# Interface mutations in a minibinder designed against a zinicin-like metallopeptidase

The target was a zinicin-like metallopeptidase from Peptoniphilaceae.

Target sequence: MKVQEAVMDDRFDEMAEILDDAVDALPQEYLNGLNGGVLFSRKAIHDEEFNELYILGHYRVMGTVRAIELYYGSFMALFGHLPHEDLAYQLKETLYHELTHHLETLAGENDLELDDLAFMERYRRENE

Starting binder sequence: MSRPIIEFLLEFHRESVARLRRQQEAARSGAARASETELMVIQRQLEGSLALIERLERRRRAQ

Predicted starting complex, target first:
């Protein structure tokens, strides 16, 4: 039975615990309006234009629902070799990146979204 | 964005810059292996954290 080998090397529970602790450490005001919560899925998500790029997380607005989703599979593809402390910081870096999207969106700002677009434009230019 | 949020993010991103630079150095020296894509993500994160620190410091002064 080969199904077991994929599960046995799994760091999902390790990362889920880091994520839970990181969210619990935040003052409630940081999460105001995040009524869809913080989701951690096993998916690996690729950029649609550049398939070699992994997407680590999204800030999503779906009607009246606002959520942050982080992608375990993407973290493992890029950072699966990191020890616990370094992996924890990568997870927190992504979480707080998406949280900043949320907070700027509530304030009617988009500085981080513009930074993300500028990065993708630079990457696109360099890979023509 | 409230002052407690600004202070939280400043503290985190300053530490993140230090950790990201150590990760870059480990890859450059051969102490750790990192793919080309991983190194690019680390550089993006580093540039983003530095820019965010600057903007957050500006917001703190304006309050």
């Amino acid at each position: 039975m080969k199904v077991q080998e994929a599960v046995m090397d799994d760091r999902f529970d390790e990362m889920a615990e880091i994520l839970d602790d990181a969210v619990d450490a935040l003052p409630q005001e940081y999460l105001n309006g995040l009524n869809g919560g913080v989701l951690f899925s096993r998916k690996a998500i690729h950029d649609e234009e550049f398939n070699e790029l992994y997407i680590l997380g999204h800030y999503r607005v779906m009607g009246t629902v606002r959520a942050i989703e982080l992608y375990y599979g993407s973290f493992m593809a890029l950072f699966g070799h990191l020890p616990h402390e370094d992996l924890a910081y990568q997870l927190k870096e992504t979480l707080y990146h998406e949280l900043t999207h949320h907070l700027e969106t509530l304030a009617g700002e988009n500085d981080l979204e513009l930074d993300d677009l500028a990065f993708m434009e630079r990457y696109r230019r360099e890979n023509e | 964005m409230s002052r407690p949020i600004i202070e939280f993010l400043l503290e985190f991103h300053r530490e993140s810059v230090a950790r990201l630079r150590r990760q870059q150095e480990a890859a450059r020296s051969g102490a750790a292996r990192a793919s080309e894509t991983e190194l690019m993500v680390i550089q993006r994160q580093l540039e983003g954290s530095l820019a965010l620190i600057e903007r957050l410091e500006r917001r703190r002064r304006a309050q």

All structures and binding changes were computed predictions for each variant's interface, not measurements.

## 1. Arg19→Asp + Arg44→Pro

The Arg19→Asp + Arg44→Pro candidate was predicted to bind the target far worse than the starting design, which was retained. On binder helix 1, Arg19 had formed a salt bridge with target Asp86 and rested against Tyr89; aspartate only hydrogen-bonded to Tyr89. On helix 2, Arg44 had engaged target Asp116 and Phe119, whereas proline made no stable contact, and the binder shifted. Lost charge pairing and helix disruption by proline were plausible causes that could not be separated.

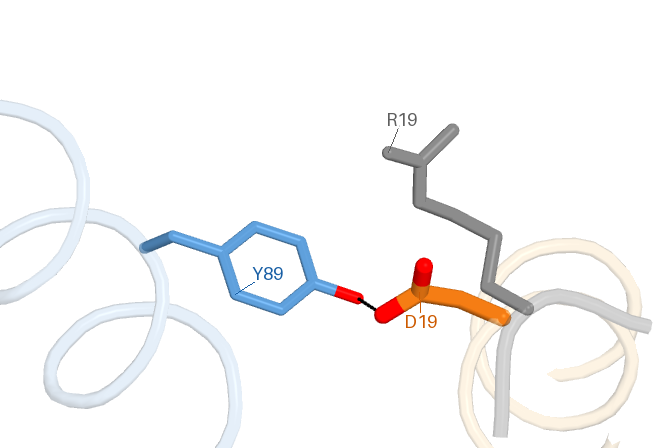
Arg19→Asp near target Tyr89, with the old binder overlaid on the new pose, the old side chain gray, the new one orange and the target residue blue. Only one of the repeated predictions is pictured each time, with dashes for its possible hydrogen bonds; only those that persist from model to model count as bonds in the text.

## 2. Ile5→His + Arg44→Ile

Ile5→His + Arg44→Ile in the binder weakened predicted binding, and neither mutation was kept. Histidine preserved the packing of Ile5 against target Tyr30 and Leu103 but lost the Glu29 contact and a backbone hydrogen bond with Tyr30. Binder Ile44 still touched target Phe119 but, being uncharged, could not form the salt bridge to Asp116. Either mutation might have been responsible.

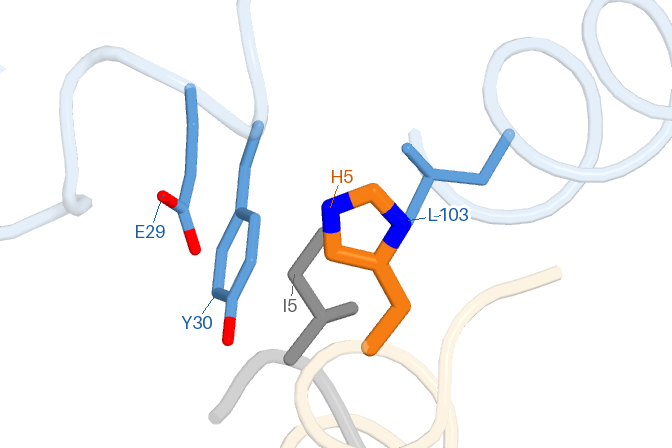
Ile5→His beside target Glu29, Tyr30 and Leu103.

## 3. Ser49→Tyr

Under Ser49→Tyr, predicted binding was worse, so the starting design remained the best design so far. The helix 2 serine had only grazed target Glu93, while tyrosine lay against both Glu93 and His97. The binder moved, however, separating its Phe8 from target Leu26 and its Phe12 from target Tyr89. Accommodating the ring appeared to cost packing elsewhere.

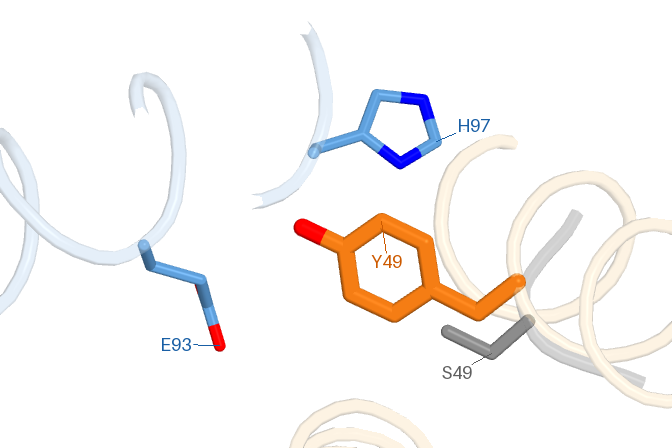
Ser49→Tyr near target Glu93 and His97, with the old binder overlaid on the new pose.

## 4. Val41→Ile

The Val41→Ile candidate was predicted to bind the target better and became the best design so far. At this helix 2 position, valine had contacted target Phe79; isoleucine also reached Leu53 and Leu78, suggesting that its extra carbon filled the hydrophobic patch more completely. The binder repositioned, bringing its Leu9 and His13 onto target Thr100 while giving up hydrogen bonds to target Glu29 and Tyr30.

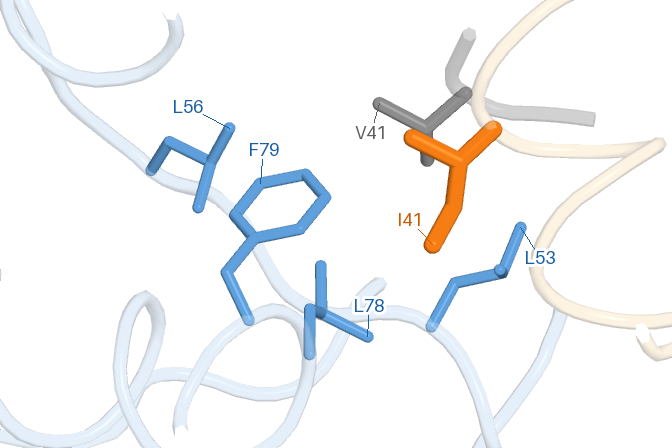
Val41→Ile among target Leu53, Leu56, Leu78 and Phe79.

## 5. Leu9→Met + Ile41→Phe

Leu9→Met + Ile41→Phe in the binder greatly weakened modelled binding and was discarded. Position 9, on helix 1, exchanged target Thr100 for Tyr30. Binder Phe41 retained target Leu78 but left Leu53 and Phe79 for Tyr54 and Leu56, and the altered pose lacked the hydrogen bond from binder His13 to target Thr100. The ring may have been too large for the patch that suited isoleucine, although its effect was not isolated.

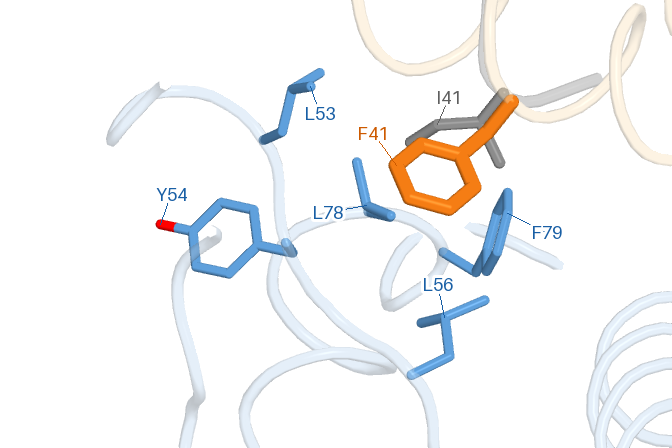
Ile41→Phe near target Leu53, Tyr54, Leu56, Leu78 and Phe79, with the old binder overlaid on the new pose.

## 6. Leu52→Ile + Arg55→Tyr

Under Leu52→Ile + Arg55→Tyr, computed binding was far worse, and both helix 2 mutations were dropped. Position 52 stayed against target His97 but traded Thr100 for Leu112. Binder Arg55 had formed a salt bridge with target Glu104; tyrosine instead leaned on Thr100 and Glu104 and hydrogen-bonded to Glu109. As the binder reoriented, its Leu9 and His13 left target Thr100, so the pair may have acted partly by displacing helix 1.

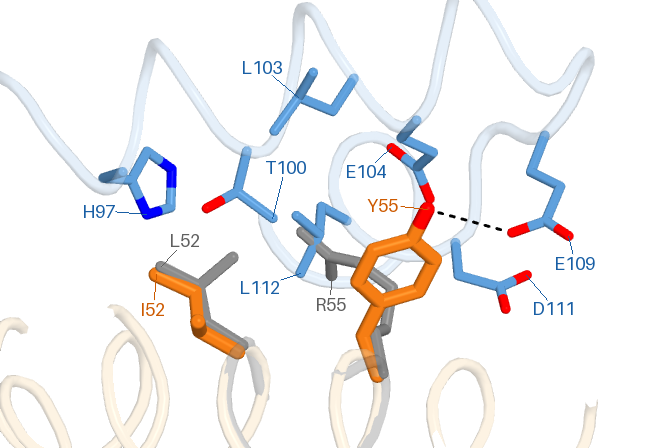
Leu52→Ile + Arg55→Tyr near target His97, Thr100, Glu104, Glu109 and Leu112, with the old binder overlaid on the new pose.

## 7. Leu9→Gln

The Leu9→Gln candidate was expected to bind the target worse and was not adopted. Leucine had packed against target Thr100, whereas glutamine hydrogen-bonded to Thr100 and Tyr30 and rested on the latter. The binder shifted, breaking the links from its His13 to target Thr100 and from its Arg44 to target Asp47. The new hydrogen bonds may not have repaid these losses or the cost of removing an amide from water.

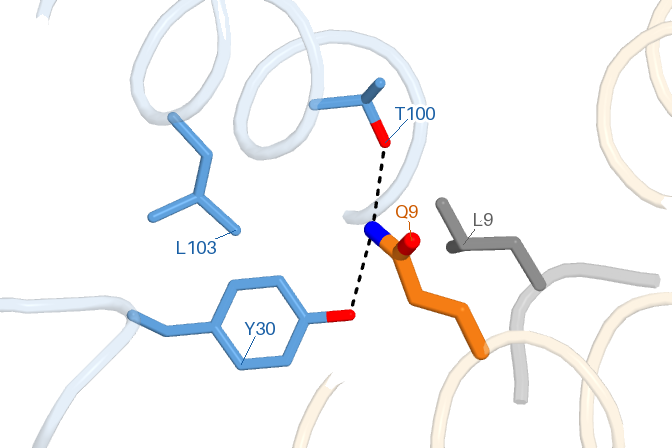
Leu9→Gln beside target Tyr30, Thr100 and Leu103.

## 8. Arg44→Gln

Arg44→Gln in the binder sharply weakened predicted binding, so arginine was retained. In the best design so far, Arg44 formed a salt bridge with target Asp47 and lay along Phe50 and Leu53. The shorter, neutral glutamine merely brushed Leu53. Little else changed, suggesting that the charge and reach of arginine were important here.

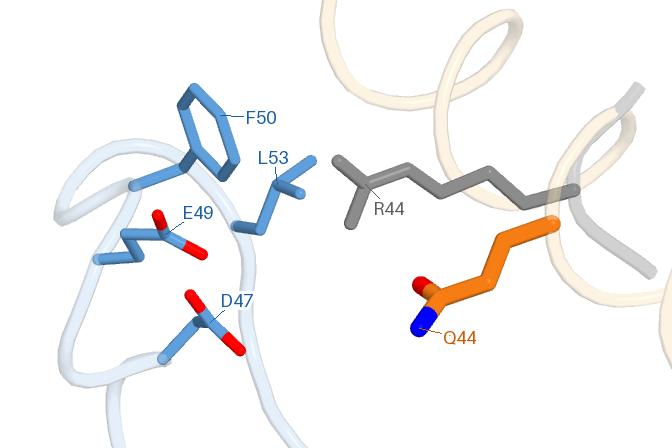
Arg44→Gln near target Asp47, Glu49, Phe50 and Leu53.

## 9. Arg55→Ala

Under Arg55→Ala, predicted binding was better, and the mutation joined Val41→Ile in the best design so far. Alanine surrendered the salt bridge to target Glu104 and scarcely reached that residue. Binder Arg59, one helical turn away, took over the bridge and packed against target Glu104 and Ala107. Shortening one side chain had probably made room for its neighbor.

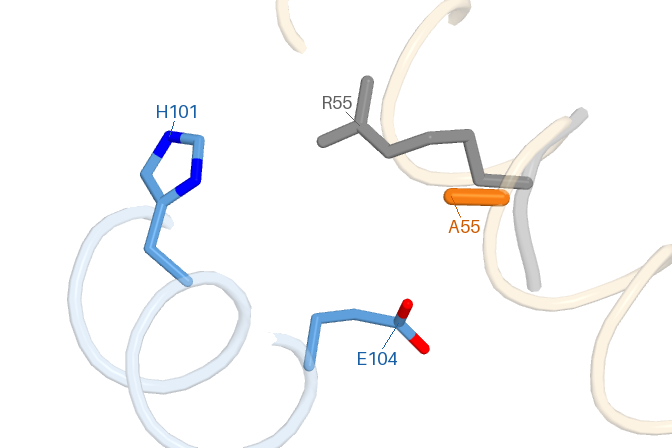
Arg55→Ala beside target His101 and Glu104.

## 10. Ser49→Tyr

The Ser49→Tyr candidate, now built on Ile41 and Ala55, was predicted to bind the target far worse and was set aside. Serine had hydrogen-bonded to target Glu93 in this background. Tyrosine replaced that bond with packing against Glu93 and His97, while binder Ile41 lost target Leu78 and Phe79. In both backgrounds, bulk at position 49 seemed to disturb hydrophobic contacts elsewhere.

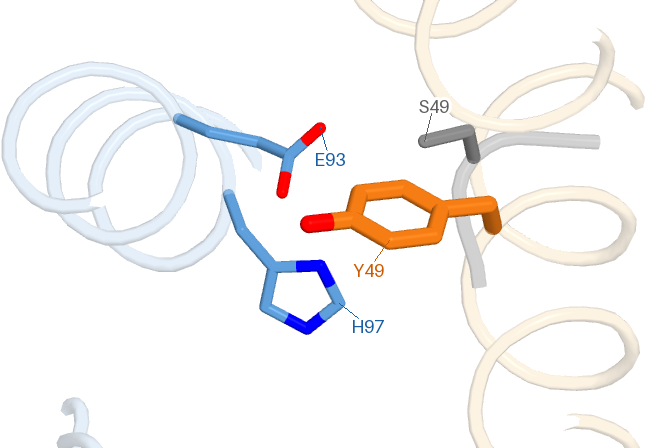
Ser49→Tyr beside target Glu93 and His97.

## 11. His13→Phe

His13→Phe in the binder weakened computed binding and was not carried forward. The helix 1 histidine had hydrogen-bonded to target Thr100. Phenylalanine, whose ring has no polar atom, settled against target Tyr96 and His97 instead, and binder Ser16 lost its hydrogen bond to target Tyr89. The added packing apparently did not compensate for the polar contacts.

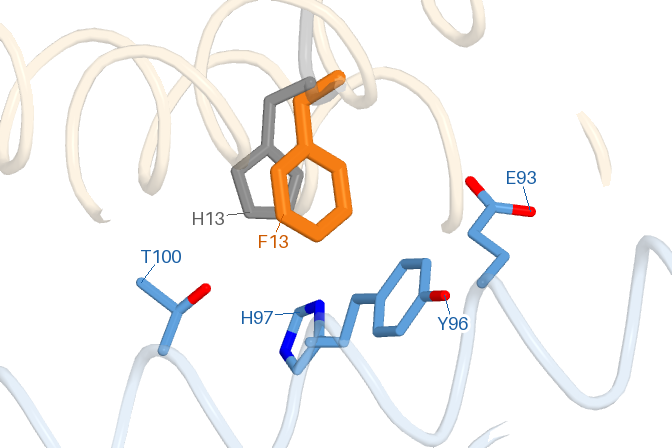
His13→Phe near target Glu93, Tyr96, His97 and Thr100.

## 12. His13→Tyr

Under His13→Tyr, modelled binding was worse, and histidine stayed. Tyrosine maintained a hydrogen bond to target Thr100 and added another to the backbone of Tyr96. Yet the binder moved, parting its Leu9 from target Thr100 and its Ile5 from target Glu29. Together, the two replacements suggested that histidine suited this site by being both polar and compact.

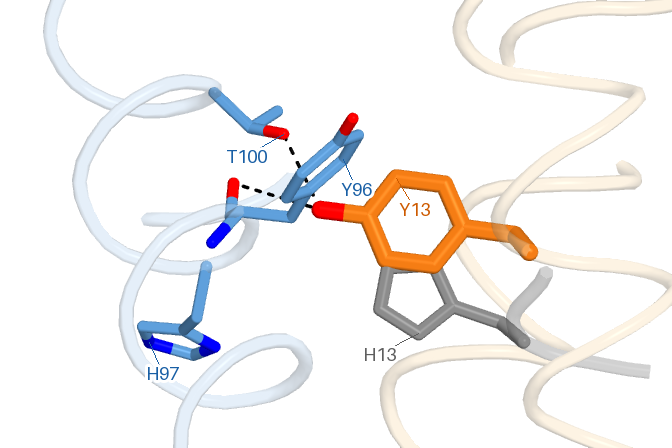
His13→Tyr near target Tyr96, His97 and Thr100.

## 13. Arg19→His

The Arg19→His candidate was predicted to bind the target far worse and was discarded. Both side chains rested against target Tyr89, so the local contacts did not explain the result. The pose changed, with binder Met40 leaving target Phe50 and binder Arg59 no longer packing against target Glu104. Loss of positive charge near target Asp86 may also have contributed.

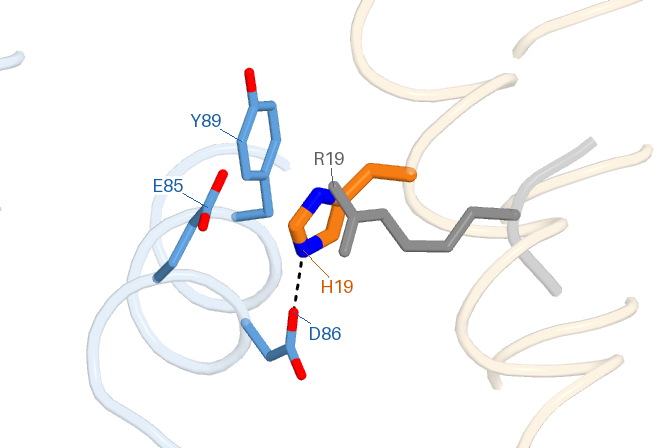
Arg19→His near target Glu85, Asp86 and Tyr89.

## 14. Phe12→Ile

Phe12→Ile in the binder left predicted binding about the same, and the best design so far was unchanged. The helix 1 phenylalanine had contacted target Glu93 and Tyr96. Isoleucine kept only Tyr96, against which binder His13 now packed as well. An aromatic ring therefore seemed dispensable at position 12, at least when another hydrophobic side chain replaced it.

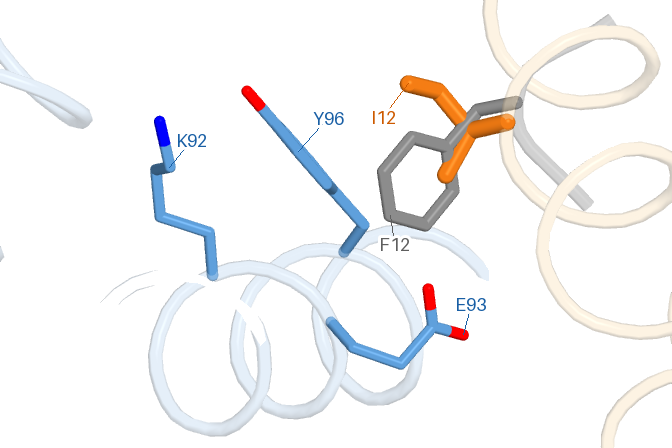
Phe12→Ile beside target Lys92, Glu93 and Tyr96.

## 15. Thr37→Phe + Arg44→Lys

Under Thr37→Phe + Arg44→Lys, expected binding was worse, and neither mutation was retained. On helix 2, Phe37 packed against target Glu52 and Leu53, which threonine had only skimmed, and against Leu78. Binder Lys44 kept target Leu53 but lost Phe50 and the Asp47 salt bridge despite its positive charge. This was consistent with a preference for arginine's broad guanidinium group, although a cost from Phe37 could not be excluded.

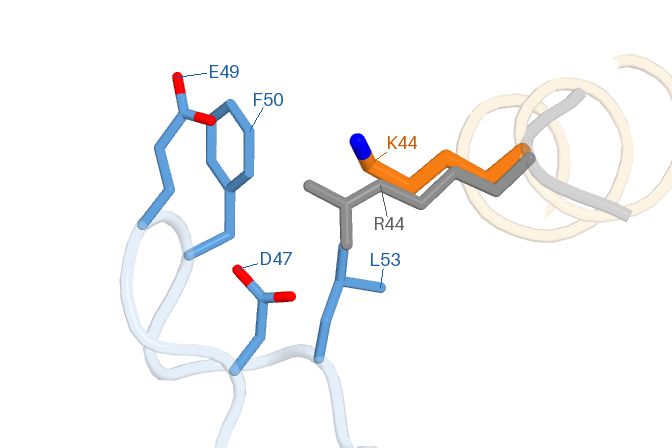
Arg44→Lys near target Asp47, Glu49, Phe50 and Leu53.

## 16. Ser16→Arg

The Ser16→Arg candidate was predicted to bind the target far worse and was dropped. The helix 1 serine had hydrogen-bonded to target Tyr89 and Glu93. Arginine formed a salt bridge with Glu93, but binder Gln45 and Ser49 lost their respective hydrogen bonds to target Gln90 and Glu93, and binder Ile41 left target Phe79. The long side chain probably crowded a closely fitted polar region.

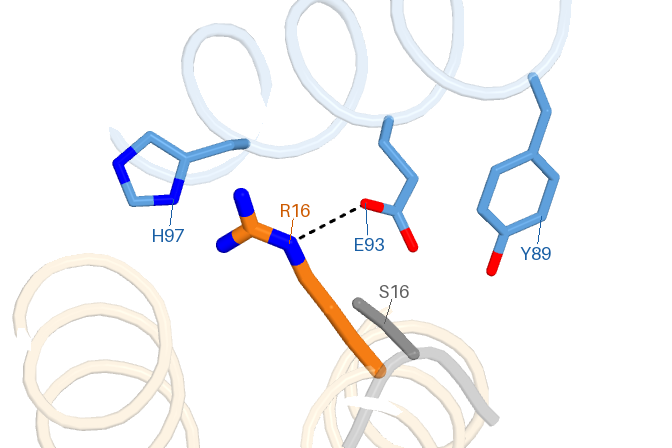
Ser16→Arg near target Tyr89, Glu93 and His97.

## 17. Ala55→Ser + Arg59→Leu

Ala55→Ser + Arg59→Leu in the binder strengthened predicted binding, and both mutations entered the best design so far. Serine packed against and hydrogen-bonded to target Glu104, which alanine had hardly contacted. Leucine gave up the salt bridges from binder Arg59 to target Glu104 and Asp111, but extended the packing from Glu104 and Ala107 to include Leu103 and Glu109. The binder's N-terminal contacts also rearranged, with its Ile5 reaching target Leu99. The gain could have come from either mutation or both.

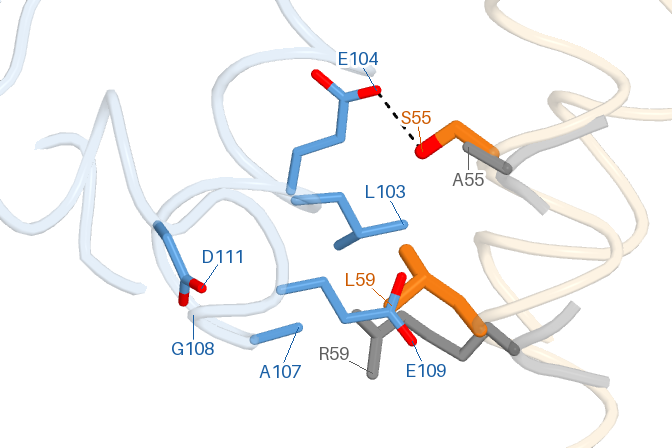
Ala55→Ser + Arg59→Leu near target Leu103, Glu104, Ala107, Glu109 and Asp111.

## 18. Phe8→Ile

Under Phe8→Ile, computed binding was far worse, so phenylalanine was kept. Its ring had projected from helix 1 to sit among target Leu26, Tyr30 and Tyr96, whereas isoleucine made only glancing contact with Pro27. Binder Ser2, Arg3 and Leu9 lost contacts too. Unlike Phe12, which tolerated the same mutation, Phe8 appeared to anchor its end of the binder.

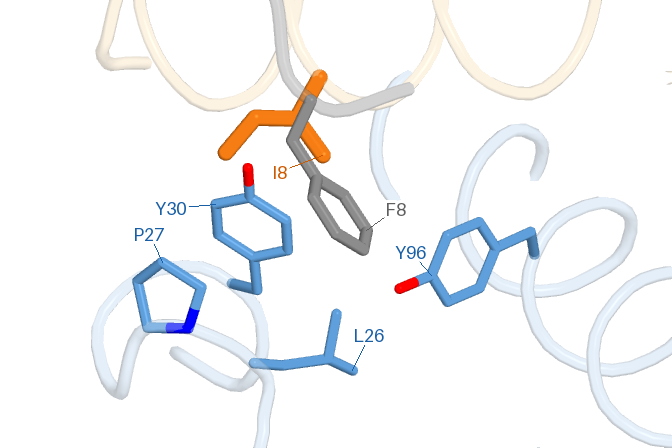
Phe8→Ile among target Leu26, Pro27, Tyr30 and Tyr96.

## Final design and preferences of the target

The best design overall was candidate 17, which differed from the start by Val41→Ile + Arg55→Ser + Arg59→Leu. It was predicted to bind far better than the starting design, and its interface was modelled with confidence.

Final binder sequence: MSRPIIEFLLEFHRESVARLRRQQEAARSGAARASETELMIIQRQLEGSLALIESLERLRRAQ

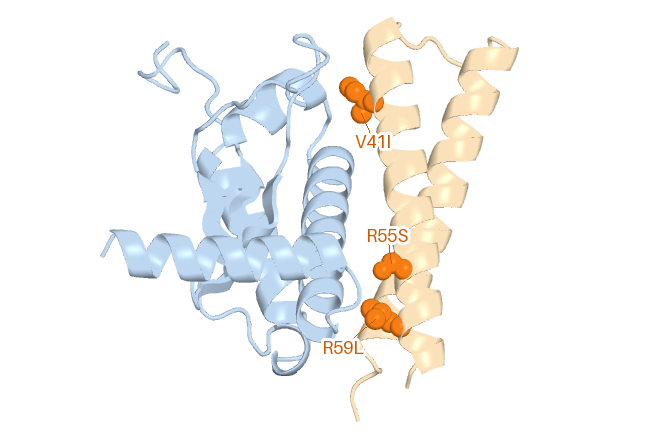
The final complex, with the target pale blue, the binder pale orange and the side chains that differ from the start as orange spheres.

On binder helix 1, the predictions favored an aromatic Phe8 against target Leu26, Tyr30 and Tyr96, with a hydrophobic Leu9 and a compact, polar His13 at target Thr100. They also favored binder Arg19, which in the final model met target Asp86 and Tyr89. Binder position 12 accepted either phenylalanine or isoleucine.

On helix 2, they favored a medium-sized aliphatic Ile41 in the patch formed by target Leu53, Leu78 and Phe79. Binder Arg44 combined salt bridges to target Asp47 and Glu49 with packing against Phe50 and Leu53. Near the binder's C-terminus, a small residue at position 55 was preferred, with the best predicted result from Ser55 beside target Glu104 together with Leu59 against target Leu103 and Ala107.

The predictions disfavored bulky replacements for binder Ser16 and Ser49 near target Glu93, larger rings at position 13, glutamine at position 9, and the shorter side chains tried in place of Phe8, Arg19 and Arg44. They generally also disfavored a new local contact that came at the expense of the existing fit at target Thr100 or Phe79.